Interface variants of a minibinder against a Micrococcales SPOR domain-containing protein

The starting design was a 64-residue helical minibinder, modelled with its fourth helix lying across the β-strands of its target, a SPOR domain-containing protein from Micrococcales.

Target sequence: MTSIWRLVLAQVRSIGSRNACLRASDLPGGPWTARGQRTYRTGAGGSTSDAITRARAARSVTSVRAYQEVGRADLFIQVVPFASPEDARAGLDELRALPRTMPRSKGLSDVGELRTVSPPAVAGAGHVEAAEQPFVLDGEHARTLTAWCVVGSTVVVAALGGRAGAVRWPQLAEILEAQAAALG

Starting binder sequence: MSERVKKYIEEMNFDPDKDDVQDFLNSALEKGFTKEEMFQLADWLADKSPKDIIFIVFYFNITV

The predicted pose of the binder on its target:
């Protein structure tokens, strides 16, 4: 049974989604099954990131989660607007420095390092950083691909995770380019 | 596991088949949970909703 508290909070947070973050139906390389779209209204919410907390205090932060059964691919995009390109670049650096902790689960093993990799080219982005982390989930080799992009005064963070052979950097780059284009 | 985390888990009564893990984590952040408390929630949530493990990793690499 879903708690009344969750229903109230979810309803408040879902109000006002606009054009900052692509919908699952707009993502290239589809079809993608929508798993959630969120807008944090100005002044709402906390975060363990000082950059995200400042962004929420001043501007709406948006996100989308999507899924593909092929490769058990999970995708998450977060769009974090700042006051200036300089602030966005500082925000990217802060987000990159967040602690990296894998949850403890009996299905996880062989967790590799979160390693910085050469970033893909992303048309429309002024700065891109990339990392990947391999692991074993339920006996299958898996990995996450994460990219942090500066697009004007906005940071776009996107992550794609799933079976290691199914999730690929060109796939995430195409998604990032679509998201960057949508921001203008 | 801290007492605030235990109480939150009990009060929210998370159902992995009906509830959204992002909403669950976001609600805890709204209530002012610390990083350590969020990690405790993540460990519990990964066992409770194994299908969301990869997203939980994203959440703690991106949003927390």
């Amino acid at each position: 049974m879903t708690s009344i508290w969750r229903l109230v909070l979810a309803q408040v947070r879902s109000i006002g989604s606009r054009n900052a973050c692509l919908r699952a139906s707009d993502l290239p390389g589809g079809p993608w099954t929508a798993r959630g779209q969120r807008t944090y209204r100005t002044g709402a919410g906390g975060s363990t990131s000082d950059a995200i907390t400042r962004a929420r205090a001043a501007r709406s932060v948006t996100s989308v989660r999507a899924y593909q059964e092929v490769g058990r691919a999970d995708l998450f995009i977060q769009v974090v607007p700042f006051a200036s390109p300089e602030d966005a670049r500082a925000g990217l650096d802060e987000l990159r420095a967040l602690p990296r902790t894998m949850p403890r689960s009996k299905g996880l093993s062989d967790v590799g390092e979160l390693r910085t990799v050469s970033p893909p080219a992303v048309a429309g982005a002024g700065h891109v950083e990339a990392a990947e982390q391999p692991f074993v989930l339920d006996g299958e080799h898996a990995r996450t691909l994460t990219a942090w992009c500066v697009v004007g005064s906005t940071v776009v963070v996107a992550a794609l995770g799933g079976r290691a052979g199914a999730v690929r950097w060109p796939q995430l780059a195409e998604i990032l380019e679509a998201q960057a284009a949508a921001l203008g | 596991m801290s007492e605030r985390v235990k109480k939150y888990i009990e009060e929210m009564n998370f159902d992995p088949d009906k509830d959204d893990v992002q909403d669950f984590l976001n609600s805890a952040l709204e209530k002012g949970f610390t990083k350590e408390e969020m990690f405790q929630l993540a460990d519990w949530l990964a066992d409770k909703s194994p299908k969301d493990i990869i997203f939980i990793v994203f959440y703690f690499n991106i949003t927390v």

On binder helix 4, I54, F58 and I62 covered a largely nonpolar target surface that included F76, F135, V157 and A159. Helix 3 lay against the target loop around P103, while helix 2 and the preceding loop faced target R38 and Y40. All structures and effects on binding described here were computational predictions, not measurements. Every edit was made to the binder, and each round began from the best design so far.

Round 1. In silico, the V57L/I62F variant's affinity was on par with that of the starting design. Binder L57 kept target M102 but exchanged P103 for T144. The ring of F62 retained the isoleucine's partners and extended to target A158 and A159. Larger nonpolar side chains thus seemed to fit without net benefit, and neither edit was kept.

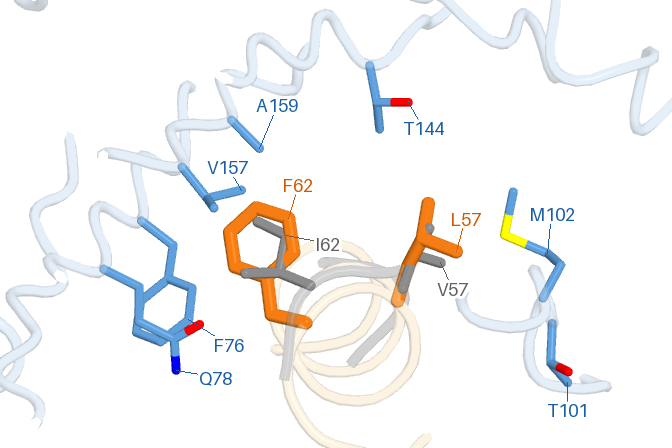
V57L and I62F near target F76, M102, T144 and V157, with old side chains in gray, new ones in orange and target residues in blue. Only one of the repeated predictions is pictured each time, with dashes for its possible hydrogen bonds; the text goes by what most predictions agree on, which may be fewer bonds.

Round 2. For the L29Y/A42M variant, predicted affinity stayed level with the starting design. Binder L29 had only grazed target G46 and S47, whereas Y29 rested against T42. Position 42 of the binder remained at the fringe of target P103 despite its longer side chain. The added bulk apparently contributed little, and the starting design was retained.

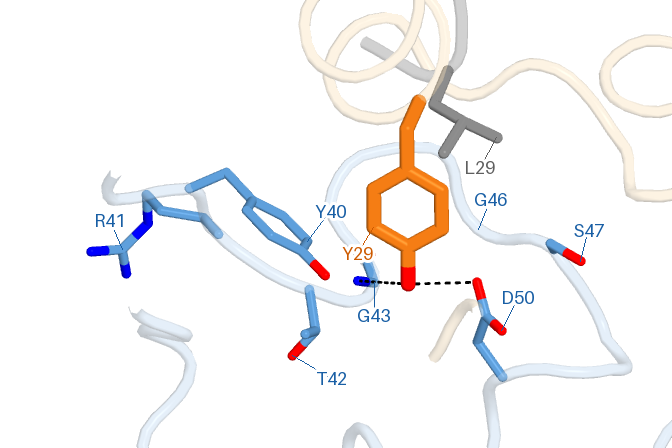
L29Y beside target T42, G46 and S47.

Round 3. The binder carrying F58M/T63V was predicted to outperform the starting design in binding. M58 occupied the phenylalanine's site, keeping target D74, L75, T144, A159 and L160 but losing F76 and G161. Binder T63 had made a backbone hydrogen bond to target S47; V63 bonded to T48 instead and leaned on F76. Replacing a hydroxyl with a methyl plausibly suited that aromatic neighbour, although neither edit was tested alone. Both were carried forward.

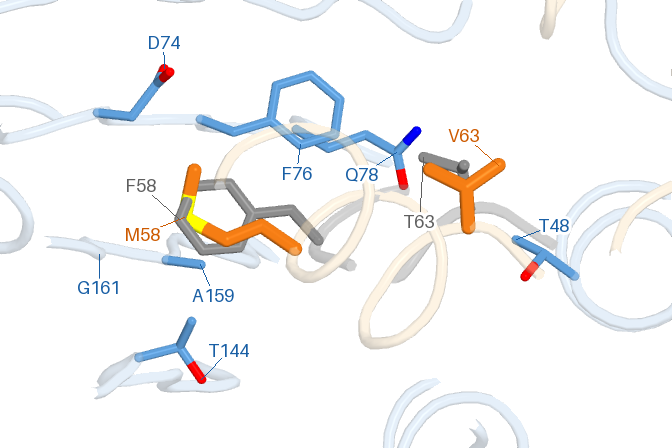
F58M and T63V with target T48, D74, F76 and A159.

Round 4. With N26D/F60I, computed affinity improved over the best design so far. Binder N26, by then only loosely touching target R38 and Y40, gave way to an aspartate that hydrogen-bonded to Y40 and formed a salt bridge with R54. Position 60 made only glancing contact with target T101 before and after. An acid among the target's arginines offered the likelier explanation, but the two effects were not separated. Both edits were kept.

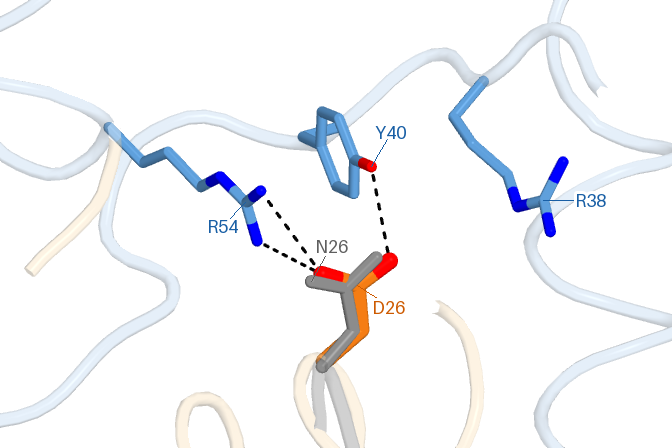
N26D with target R38, Y40 and R54.

Round 5. For F24I/L29T, predicted affinity fell relative to the best design so far. Binder F24 had lain against target W5, whereas I24 had no stable partner, and position 29 stayed marginal near target G46. Elsewhere, hydrogen bonds from binder Q22 to target Y40 and from binder D47 to target S105 and K106 disappeared. Two β-branched residues may have unsettled helix 2, since they generally favor helices less than leucine does. The pair was dropped.

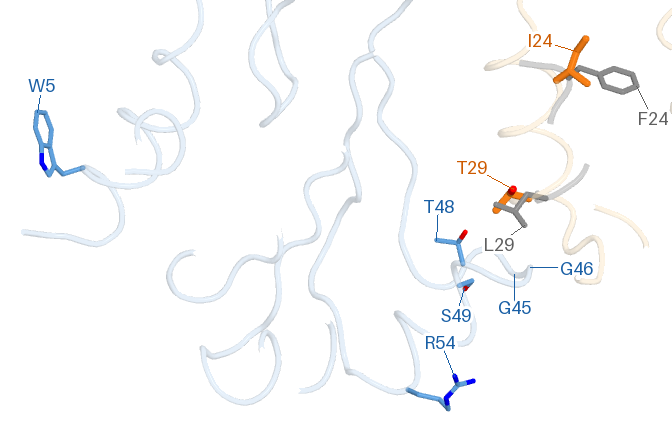
F24I and L29T with target W5, G45, G46 and T48.

Round 6. The F14M/F33L binder was expected to match the best design so far in binding. Neither residue at position 14 engaged the target consistently, and position 33 merely shifted from skimming target G46 to skimming T48. Both sites appeared peripheral, and the edits were not adopted.

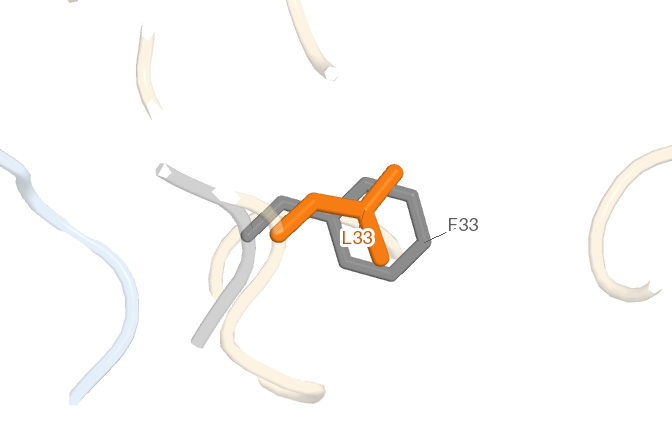
F33L, with no target residue near enough to be drawn.

Round 7. The M12E/V63Q variant's modelled affinity was comparable to that of the best design so far. Binder E12 gave up the methionine's contact with target W5. Q63 stayed against target F76 and added a hydrogen bond to Q78. The changes may have offset each other, or each may have mattered little. M12 and V63 remained.

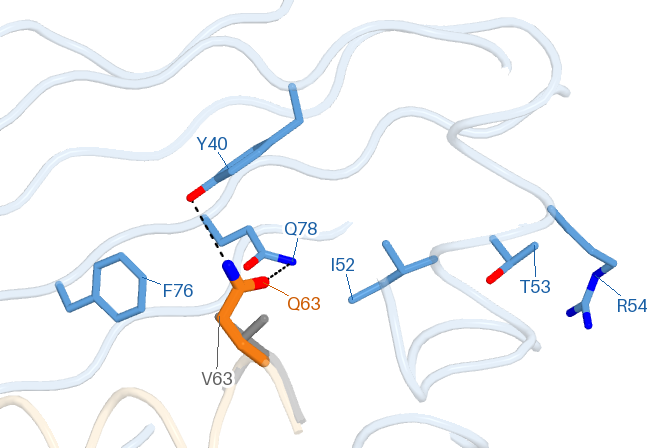
V63Q near target Y40, F76 and Q78.

Round 8. For F24Y/D47Y, predicted affinity held level with the best design so far. Neither tyrosine found a lasting partner, so position 24 lost target W5 and position 47 lost its hydrogen bonds to target S105 and the K106 backbone. Those contacts seemed dispensable, though gains elsewhere, including a salt bridge from binder E30 to target R56, may have compensated. Neither edit was retained.

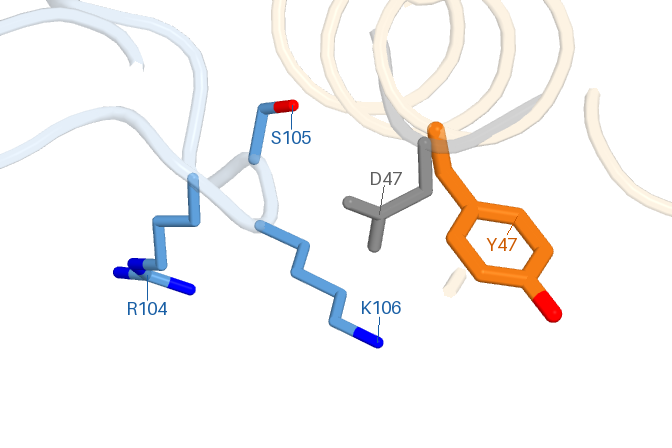
D47Y beside target R104, S105 and K106.

Round 9. The binder carrying Q22F/M58K was predicted to bind less well than the best design so far. F22 spread over target G36, R38, R65 and F76 but lacked the glutamine's hydrogen bonds to Y40 and S63. K58 reached the backbone of target D74, yet brought a charge into the methionine's largely nonpolar site, beside F76 and A159. Either burying that charge or losing the hydrogen bonds could have been costly. Both edits were discarded.

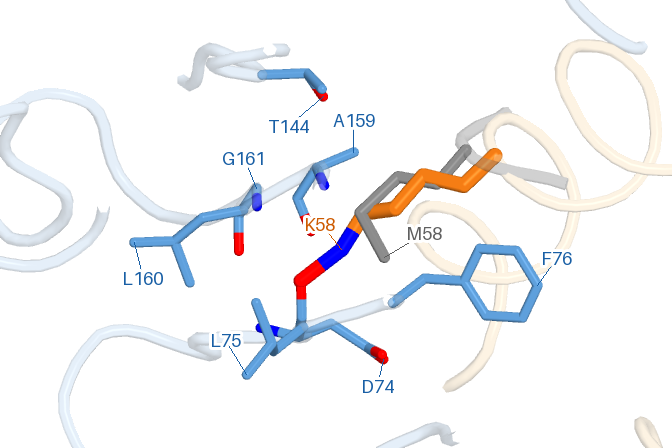
M58K among target D74, F76, T144 and A159.

Round 10. In silico, the I54F/M58F variant's affinity surpassed that of the best design so far. Binder F54 held the isoleucine's contacts with target F135, L137, G161 and G162 and added D74, A142 and T144. Restoring F58 recovered target F76 and G161. Glycines leave room on the face of a strand, and the two flat rings probably filled that space more completely. The gain belonged to the pair, and both were carried forward.

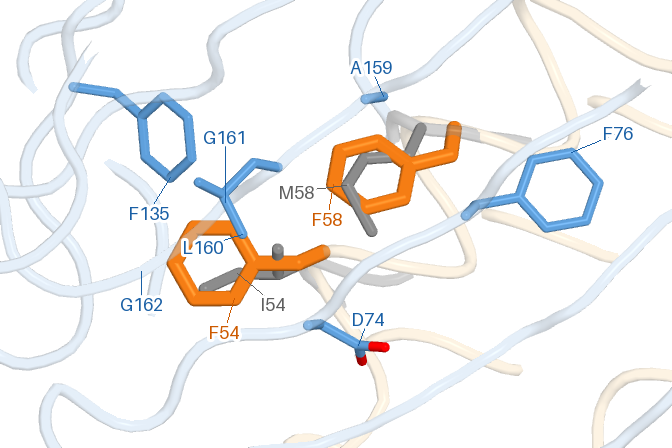
I54F and M58F with target F76, F135, G161 and G162.

Round 11. For V5A/Q22E, computed affinity dropped below that of the best design so far. Binder E22 kept the hydrogen bond to target Y40 and formed salt bridges with R38 and R65. Target R65 also gained binder D20 but lost binder D52. Position 5 had no stable target contact in either form. The contacts did not readily explain the decline; crowded acids or altered packing within the binder were possible causes. The edits were set aside.

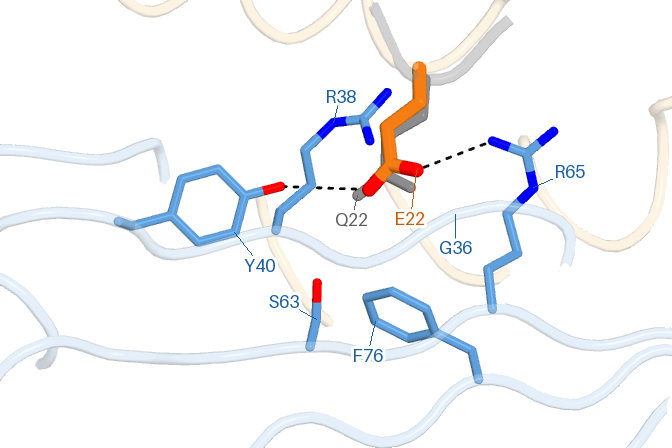
Q22E with target R38, Y40 and R65.

Round 12. The D26H/N61Y binder was predicted to underperform the best design so far. Binder D26 had been pairing with target R38 and hydrogen-bonding to Y40, whereas H26 only rested on Y40. Y61 lay against target P99 and R100 but lost the asparagine's hydrogen bond to the T101 backbone, and neighbouring binder I60 lost its packing. The rings apparently could not replace these polar links, and neither was kept.

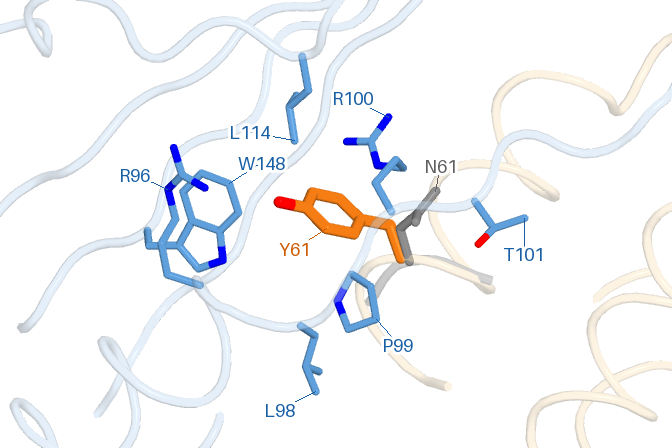
N61Y beside target P99, R100 and T101.

Round 13. With F55Y/F58L, modelled affinity declined sharply relative to the best design so far. Binder Y55 touched target R65 and F76 just as phenylalanine had. L58 kept most of its site but lost target G161, while binder F54 lost target T144. These modest changes did not account for so large a drop. Branched leucine may have fitted the flat site poorly, or the new hydroxyl may have been costly to bury. Both phenylalanines stayed.

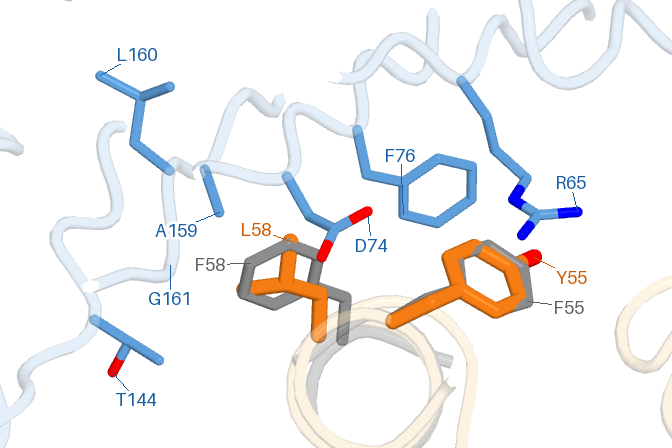
F55Y and F58L with target R65, F76, T144 and G161.

Round 14. For D20T/D23K, predicted affinity fell relative to the best design so far. Both binder aspartates had formed salt bridges with target R38. T20 made no persistent contact, and K23 only brushed the arginine. Removing the acids and placing a like charge nearby probably spoiled the electrostatic match, and the pair was not carried forward.

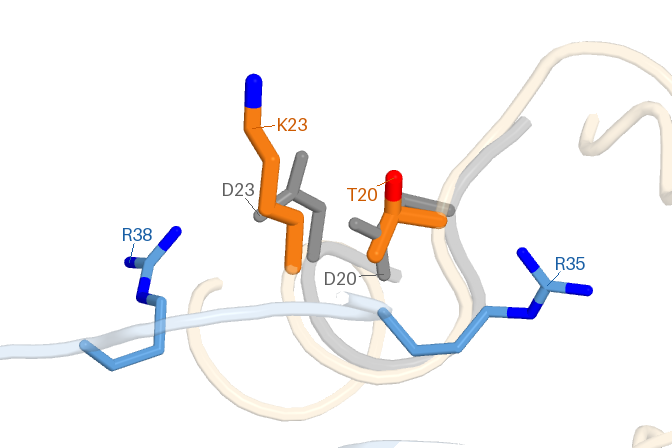
D20T and D23K near target R35 and R38.

Round 15. The binder carrying Q22Y/D47L was expected to bind more weakly than the best design so far. Y22 traded the glutamine's hydrogen bond to target Y40 for one to S63 and covered more surface, including R65 and F76. L47 stayed against target S105 and K106 without the aspartate's hydrogen bonds. Since losing those bonds had been tolerated in round 8, the ring at position 22 was the likelier cause, though it was not isolated. Both edits were dropped.

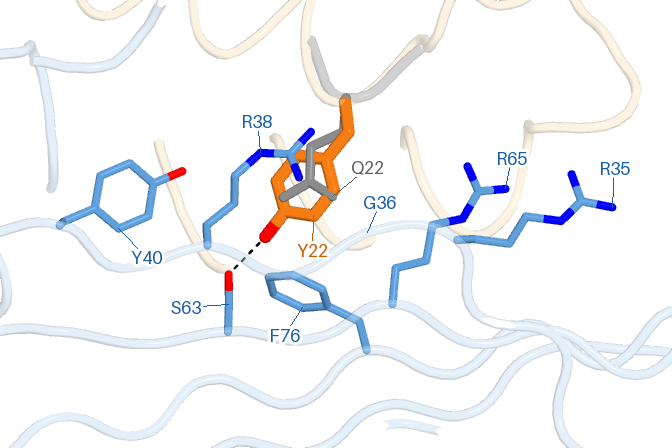
Q22Y among target R38, Y40, S63, R65 and F76.

Round 16. The D47E/I62Y variant's computed affinity was lower than that of the best design so far. Binder E47 preserved the aspartate's hydrogen bonds. Y62 kept target V157 but moved its packing from F76 and Q78 to T146 and W148, and binder F58 lost target D74 and G161. Phenylalanine had been tolerated at position 62 in an earlier background, suggesting that the hydroxyl may have shifted the seating of helix 4. Neither edit was adopted.

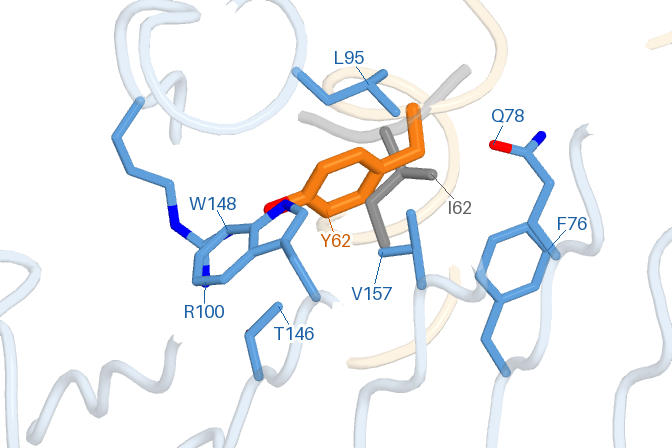
I62Y with target F76, Q78, T146, W148 and V157.

Round 17. For D20P/I60W, predicted affinity fell far below that of the best design so far. P20 could not form the aspartate's salt bridge with target R38, and binder D26 lost its own bridge to that residue. I60 had by then settled against target T101 and M102, whereas W60 only skirted P99 and T101. Disturbing two separate patches at once may explain the size of the loss. Both edits were rejected.

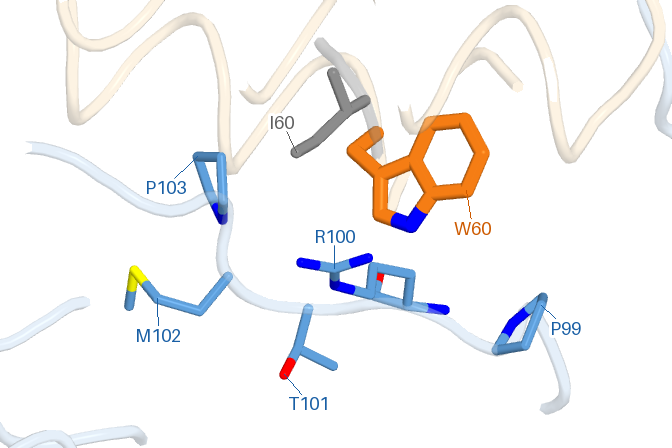
I60W beside target P99, T101 and M102.

The best design overall came from round 10 and was predicted to bind far better than the starting design. It carried N26D/I54F/F60I/T63V, with position 58 back at its original phenylalanine.

Final binder sequence: MSERVKKYIEEMNFDPDKDDVQDFLDSALEKGFTKEEMFQLADWLADKSPKDIFFIVFYINIVV

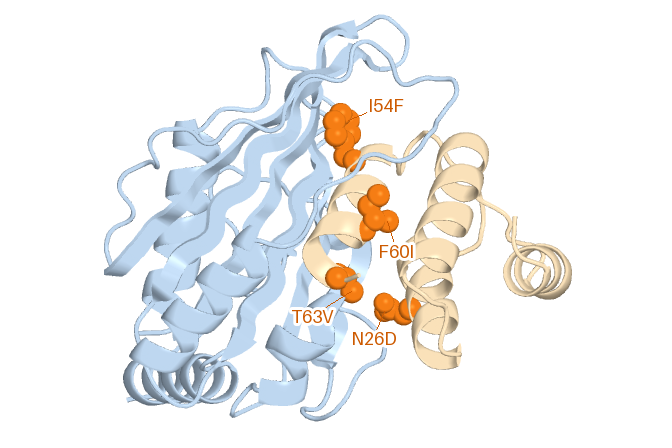
The final complex, with the target in pale blue, the binder in pale orange and side chains that differ from the start as orange spheres.

Against this target, the predictions favored a nonpolar face on binder helix 4. Phenylalanines at 54 and 58 covered the strand surface around target G161, while binder F55, I62 and V63 gathered around target F76. Methionine at 58 and phenylalanine at 62 also appeared workable. The predictions further favored acids at binder positions 20, 23 and 26 around target R38, glutamine at 22 beside target Y40, and isoleucine at 60 with asparagine at 61 along the target loop at T101.

With the caveat that every edit was assessed in a pair, they disfavored removing those acids, placing lysine or leucine at 58, tyrosine at 55, 61 or 62, tryptophan at 60, or glutamate or an aromatic ring at 22, and combining β-branched residues at 24 and 29. Added contacts alone did not ensure better predicted binding; the favored binder set flat nonpolar rings on the open strand surface and short acidic side chains around the arginine.